A tryptophan, with tyrosines and a phenylalanine nearby, marks the largely helical binding site on this MarR family transcription regulator from Lactobacillaceae. The binder is a 65-residue minibinder. Every structure and every effect on binding described here is predicted by computer, not measured.

Target sequence: MTESEIHERFVDTYMHILKYVGDFVSVPTRPYKITFEAYTVMRMIATSEEPLTLVKIAKEQRVSRSAIARQINVLLDLKYIEQTTNTHDRRIKYLSLTPAGHKVEQEITTASEERFHQWVQVYGEKRASDTLRYINDAEQKATELGFSGFSGLHDKRGRHTEYSDPKTKN

Starting binder: SPFLSLFEFILALMLFAVFDGEDKKEILDDADRLFRSYADVARKAGDDELLKKIEDAYDEFKRRA

Each design is made from the working design, the best so far, and replaces it only by coming out ahead.

## Design 1

Binder Asp20 forms a salt bridge with target Arg115, and binder Ser37 hydrogen-bonds to target Arg9. What do D20N and S37P do?

Prediction: Predicted affinity falls, and no reliable pose emerges. Removing the charge or putting proline inside the second helix could each be responsible.

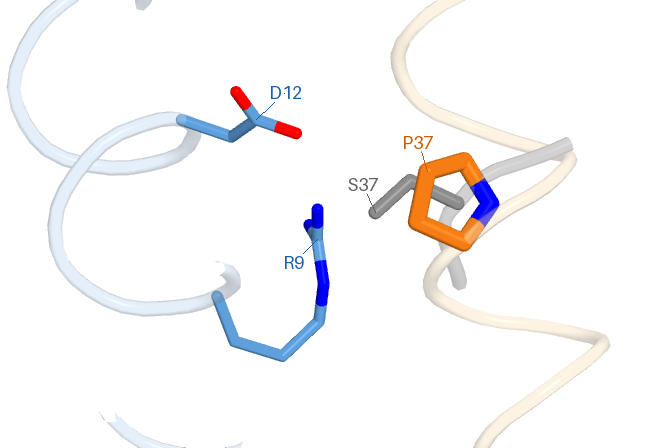
S37P beside target Arg9 and Asp12, with the old side chain gray, the new one orange and target residues blue. The close-ups each come from a single predicted structure, whose polar contacts are dashed; the text counts only contacts that most of the models share.

## Design 2

Ala12, in the binder's first helix, rests against target Trp119 and Tyr123. How does A12T fare?

Prediction: The change is expected to help and is kept. Threonine retains both contacts and reaches target Val122, probably filling spare room.

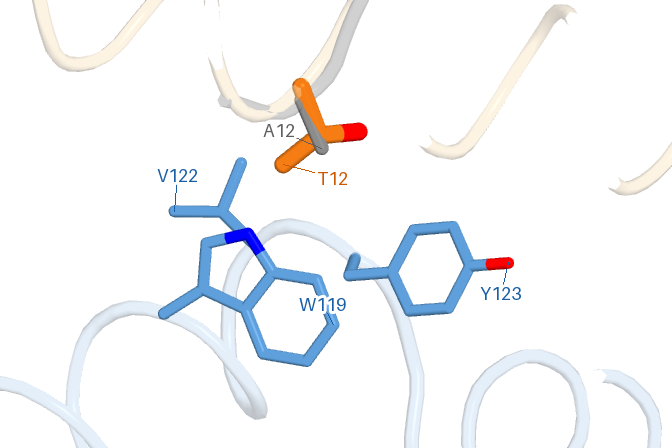
A12T among target Trp119, Val122 and Tyr123.

## Design 3

In the binder's second helix, Leu34 touches target His16 and Ser37 hydrogen-bonds to target Arg9. What follows from L34F and S37F?

Prediction: Predicted affinity is about the same, so neither is kept. Binder Phe34 meets target His16, and Phe37 lies against target Arg9 and Asp12, perhaps trading a hydrogen bond for comparable packing.

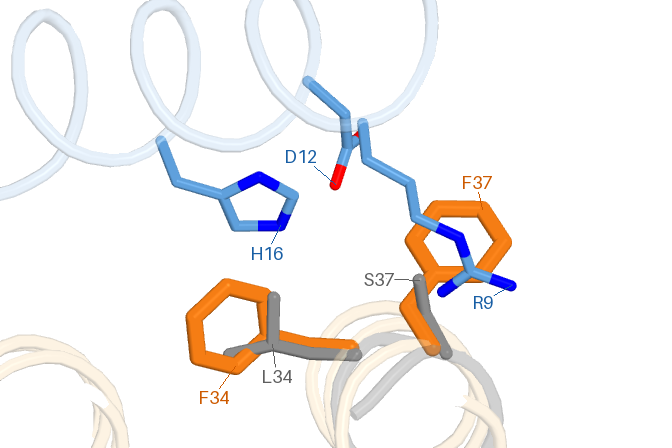
S37F and L34F with target Arg9, Asp12 and His16.

## Design 4

Binder loop residue Glu22 pairs with target Arg30, while Ser37 still bonds to target Arg9. What about E22K with S37N?

Prediction: Predicted affinity rises, and both changes carry forward. Lys22 forms a salt bridge with target Asp23, despite the positive target Arg30 nearby, and Asn37 rests against target Arg9. Either change could supply the gain.

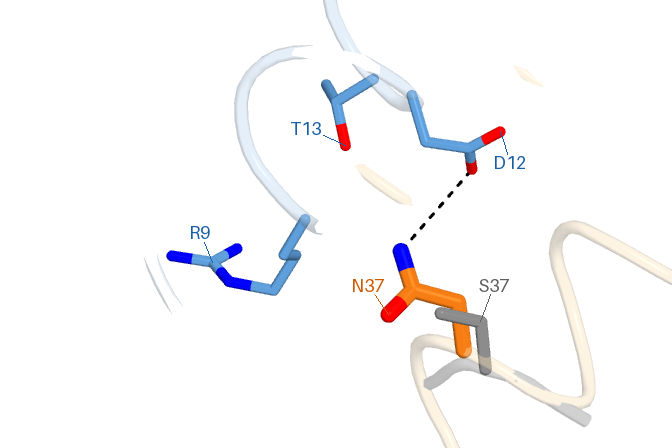
S37N near target Arg9, Asp12 and Thr13.

## Design 5

Binder Leu15 and Lys44 only graze target Val122 and Glu5, respectively. Do L15I and K44S matter?

Prediction: Predicted affinity holds level, and the working design stays. Ile15 remains marginal and Ser44 has no lasting contact, suggesting that little is at stake.

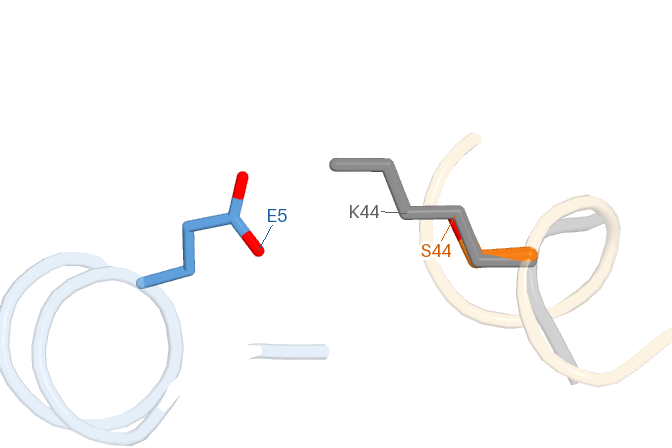
K44S with target Glu5.

## Design 6

Binder Phe16 nestles among target Phe24, Gln118, Trp119 and Val122, the last of which binder Leu15 brushes. How do L15V and F16L fare?

Prediction: Predicted affinity is far lower, with no dependable pose. Leucine may be unable to replace the broad aromatic ring, though L15V could contribute.

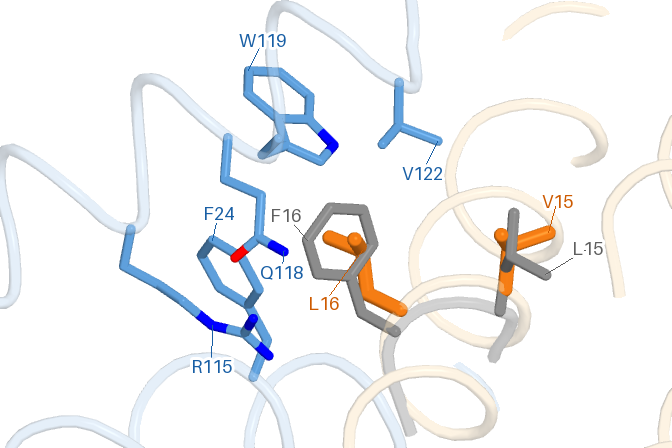
F16L and L15V with target Phe24, Arg115, Gln118, Trp119 and Val122.

## Design 7

Binder Phe3 has no consistent target contact, whereas Asp20 pairs with target Arg115. What do F3L and D20K do?

Prediction: They are expected to hurt greatly. The binder cannot be placed reliably, but turning a salt bridge into two opposing positive charges is a plausible cause.

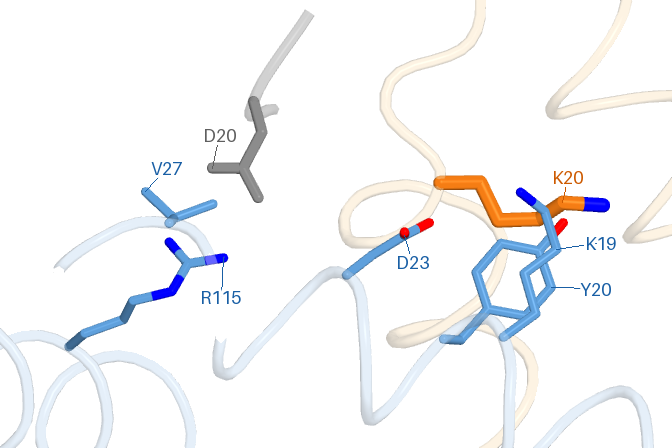
D20K, laid onto the earlier design's pose, with target Lys19, Tyr20, Asp23, Val27 and Arg115.

## Design 8

Binder Ser5 touches target Tyr134 and makes a backbone hydrogen bond to target Tyr123. Binder Thr12 meets target Trp119, Val122 and Tyr123. What comes of S5N and T12S?

Prediction: This pair comes out ahead in the prediction and joins the working design. Asn5 hydrogen-bonds to the target's Tyr123, Thr131 and Arg127 backbone, while Ser12 bonds to target Trp119. These polar contacts probably outweigh the lost methyl group, but neither change is tested alone.

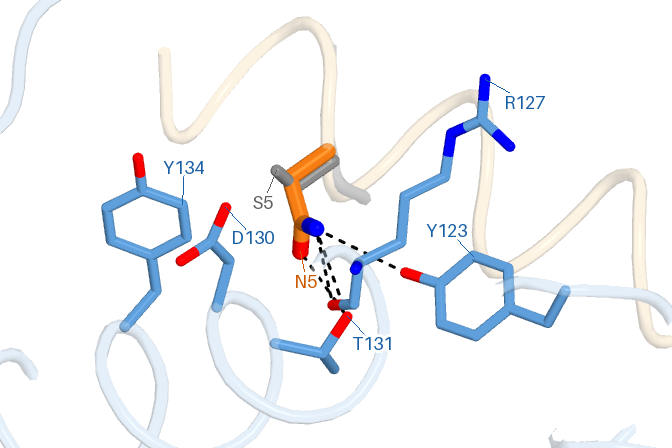
S5N among target Tyr123, Arg127, Asp130, Thr131 and Tyr134.

## Design 9

Binder Asn5 now bonds to target Tyr123, Arg127 and Thr131, and Phe16 sits against target Phe24 and Trp119. What is the effect of N5D and F16M?

Prediction: Predicted affinity falls sharply. Asp5 gains a bond to target Tyr134 but loses those to Thr131 and Arg127, plausibly because its side chain cannot donate hydrogen bonds. Met16 keeps the ring's neighbors, though it may fit them less snugly.

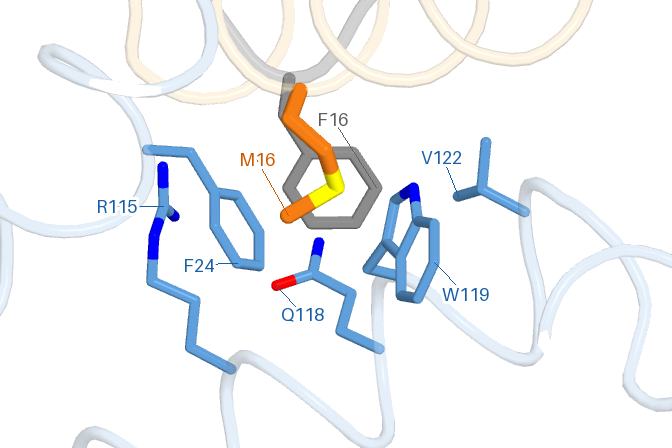
F16M with target Phe24, Arg115, Gln118, Trp119 and Val122.

## Design 10

Binder Ile10 lies against target His16 and Ile17, while Leu50, in the binder's third helix, has no regular target partner. How do I10S and L50H fare?

Prediction: The design comes out behind in the prediction. Ser10 scarcely reaches target Ile17, so lost hydrophobic packing is a likely cause, although His50 might disturb the binder itself.

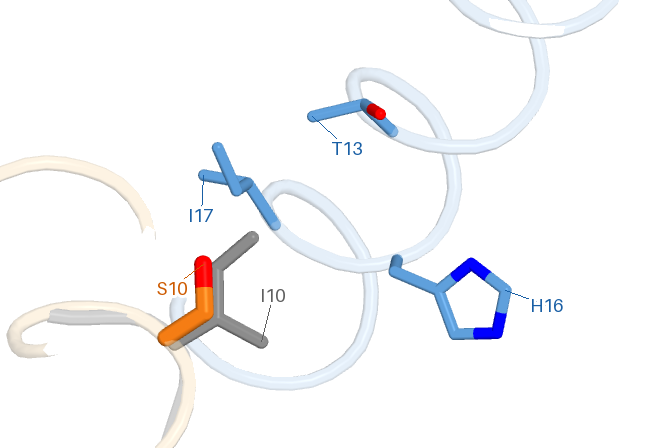
I10S near target Thr13, His16 and Ile17.

## Design 11

Binder Asp20 pairs with target Arg115, and Leu34 touches target His16. What happens with D20F and L34W?

Prediction: Predicted affinity is lower. Phe20 leans on target Arg115, and Trp34 spans target Thr13 and His16. The added bulk apparently cannot repay the salt bridges lost at binder positions 20 and 22.

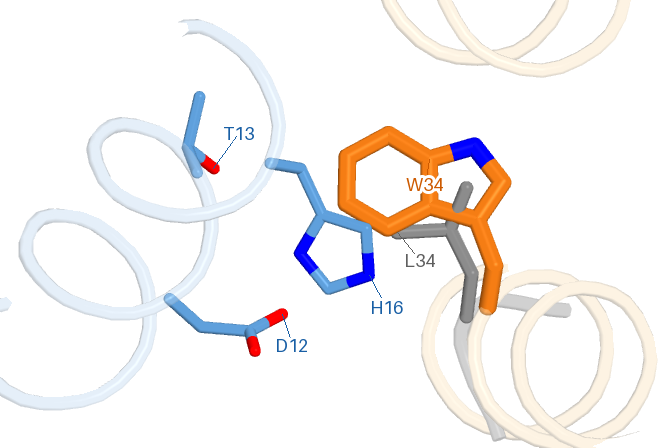
L34W with target Asp12, Thr13 and His16.

## Design 12

Binder Phe3 lacks a stable target partner, and Leu34 still meets target His16. What about F3L with L34Q?

Prediction: The pair is expected to hurt. Gln34 hydrogen-bonds to target Asp12 and His16, but binder Ile10 loses its packing, which may cost more than those bonds return.

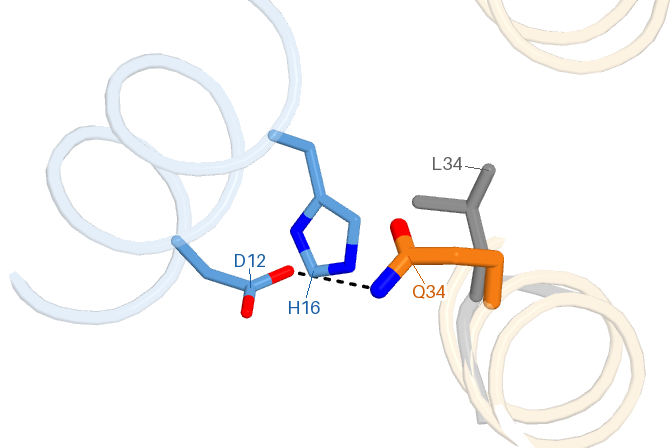
L34Q beside target Asp12 and His16.

## Design 13

Binder Ser1 bonds through its backbone to target Tyr134, and Phe16 contacts target Phe24, Gln118, Trp119 and Val122. What do S1H and F16V do?

Prediction: Predicted affinity falls steeply. His1 only skims target Tyr134, and Val16 reaches just target Phe24. The short side chain probably leaves the ring's space underfilled.

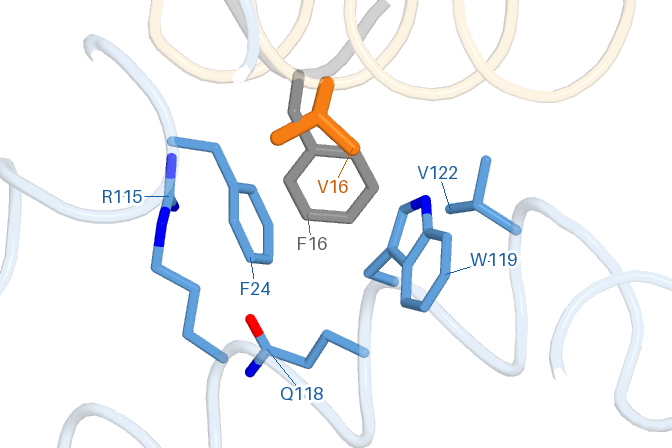
F16V with target Phe24, Arg115, Gln118, Trp119 and Val122.

## Design 14

Tyr38, in the binder's second helix, hydrogen-bonds to target Thr13, while binder loop residue Asp47 makes no lasting contact. How do Y38F and D47E fare?

Prediction: Predicted affinity is higher, and both are kept. Phe38 packs against target Thr13, while Glu47 stays off the interface. Binder Glu26 also gains a salt bridge with target Lys19, and binder Ile27 meets target Tyr20. Removing the hydroxyl may let the helix settle better, though Y38F is not isolated.

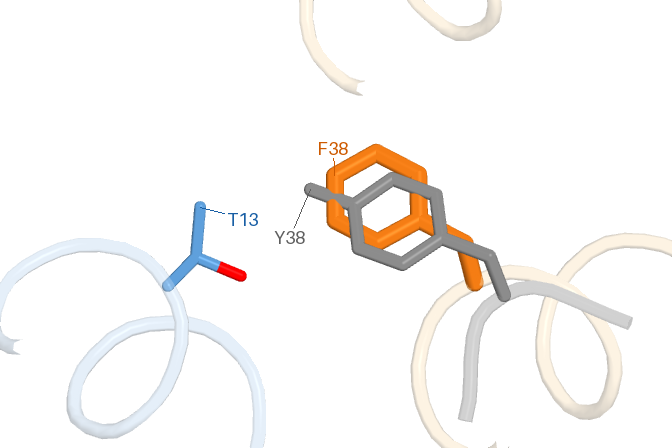
Y38F beside target Thr13.

## Design 15

Near the binder's two ends, Ser1 and Arg64 now only brush target Tyr134 and Val122, respectively. Do S1D and R64Y matter?

Prediction: Predicted affinity is essentially unchanged, and the working design stands. Asp1 makes a backbone hydrogen bond to target Tyr134, and Tyr64 finds no steady partner. Both positions seem peripheral.

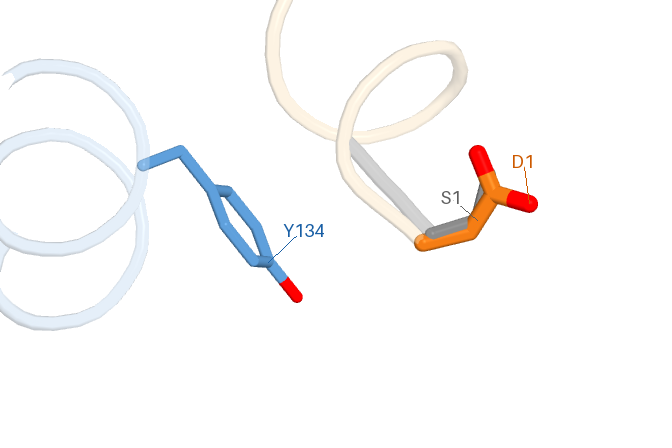
S1D beside target Tyr134.

## Design 16

Binder Asn37 now hydrogen-bonds to the target's Asp12, Thr13 and Arg9 backbone. What does N37L do?

Prediction: It comes out far behind in the prediction. Leucine is similar in size and touches target Arg9 and Asp12, but makes none of those bonds, which points to the amide as the important feature.

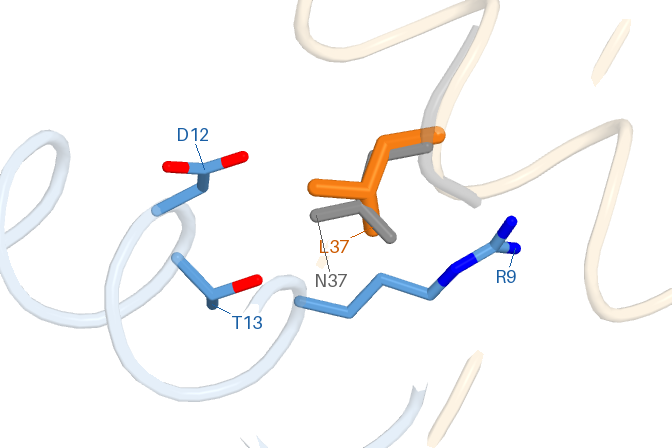
N37L with target Arg9, Asp12 and Thr13.

## Design 17

Binder Pro2 rests on target Tyr134, and Asn37 bonds to target Arg9, Asp12 and Thr13. What follows from P2A and N37K?

Prediction: Predicted affinity is much lower. Ala2 keeps the tyrosine contact, and Lys37 forms a salt bridge with target Asp12. That charge pair seems a poor substitute for the amide's hydrogen bonds.

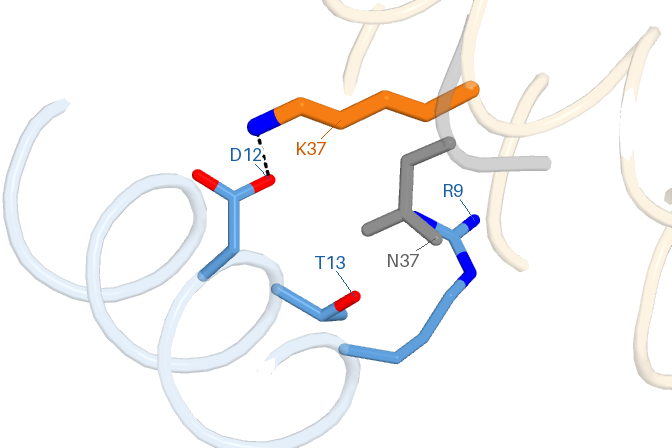
N37K with target Arg9, Asp12 and Thr13.

## Design 18

Binder Ile10 contacts target Ile17, and Leu15 grazes target Val122. How do I10V and L15M fare?

Prediction: They are expected to hurt. Val10 still meets target Ile17, Met15 has no persistent contact, and binder Asn37 and Lys44 lose bonds to target Asp12 and Glu5. The local contacts do not clearly explain the drop.

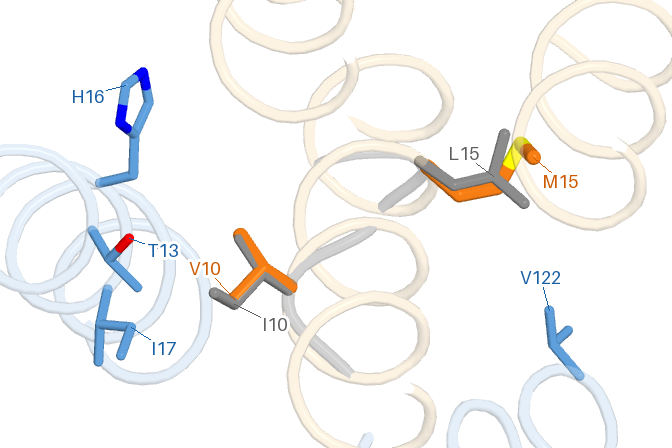
I10V and L15M with target Thr13, His16, Ile17 and Val122.

## Design 19

Binder Glu8 forms a salt bridge with target Arg127, while Leu15 lightly touches target Val122. What comes of E8W and L15F?

Prediction: Predicted affinity falls a long way. Trp8 lies against target Tyr123 and Arg127, and Phe15 against target Val122. The likely costs are the missing salt bridge and binder Asn5's lost packing against target Asp130 and Thr131.

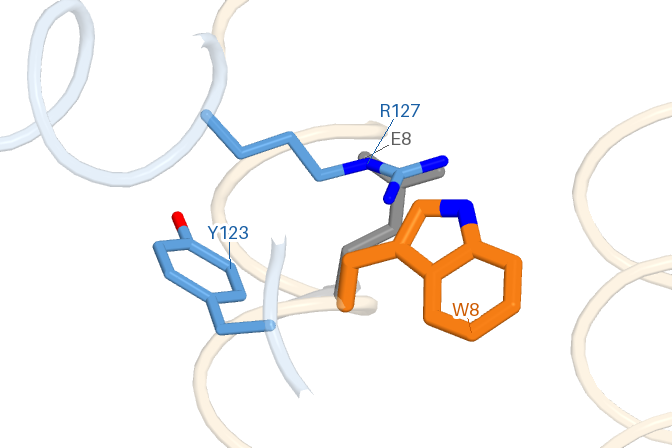
E8W beside target Tyr123 and Arg127.

## The final design

Design 14 is the best overall, with predicted affinity far above the start. It carries S5N, A12S (by way of threonine), E22K, S37N, Y38F and D47E.

Final binder: SPFLNLFEFILSLMLFAVFDGKDKKEILDDADRLFRNFADVARKAGEDELLKKIEDAYDEFKRRA

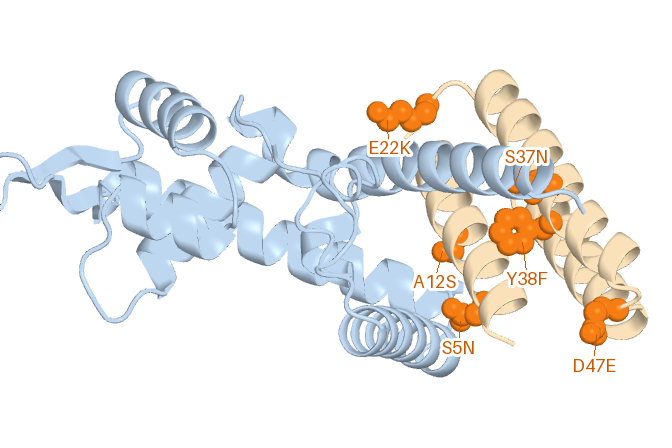
The final complex, with the target pale blue, the binder pale orange and side chains that differ from the start as orange spheres.

## What this target wants

The predictions favor a hydrophobic first helix, with binder Phe9, Leu13 and Phe16 covering the target's Val21, Phe24 and Trp119, and binder Ile10 against target Ile17. Phe9 and Leu13 are never varied, but every design replacing Phe16 or Ile10 falls behind, always alongside a second change.

Around this core, they favor asparagines at binder positions 5 and 37, which bond to both side chains and backbone of the target. The evidence is cleanest at 37. Also favored in the binder are a small hydroxyl-bearing residue at 12, probably phenylalanine at 38, and acids at 8 and 20 facing target Arg127 and Arg115.

The predictions argue against shrinking the core side chains, giving up those two acids, or replacing either asparagine, even with a residue of similar size or one that offers a new salt bridge.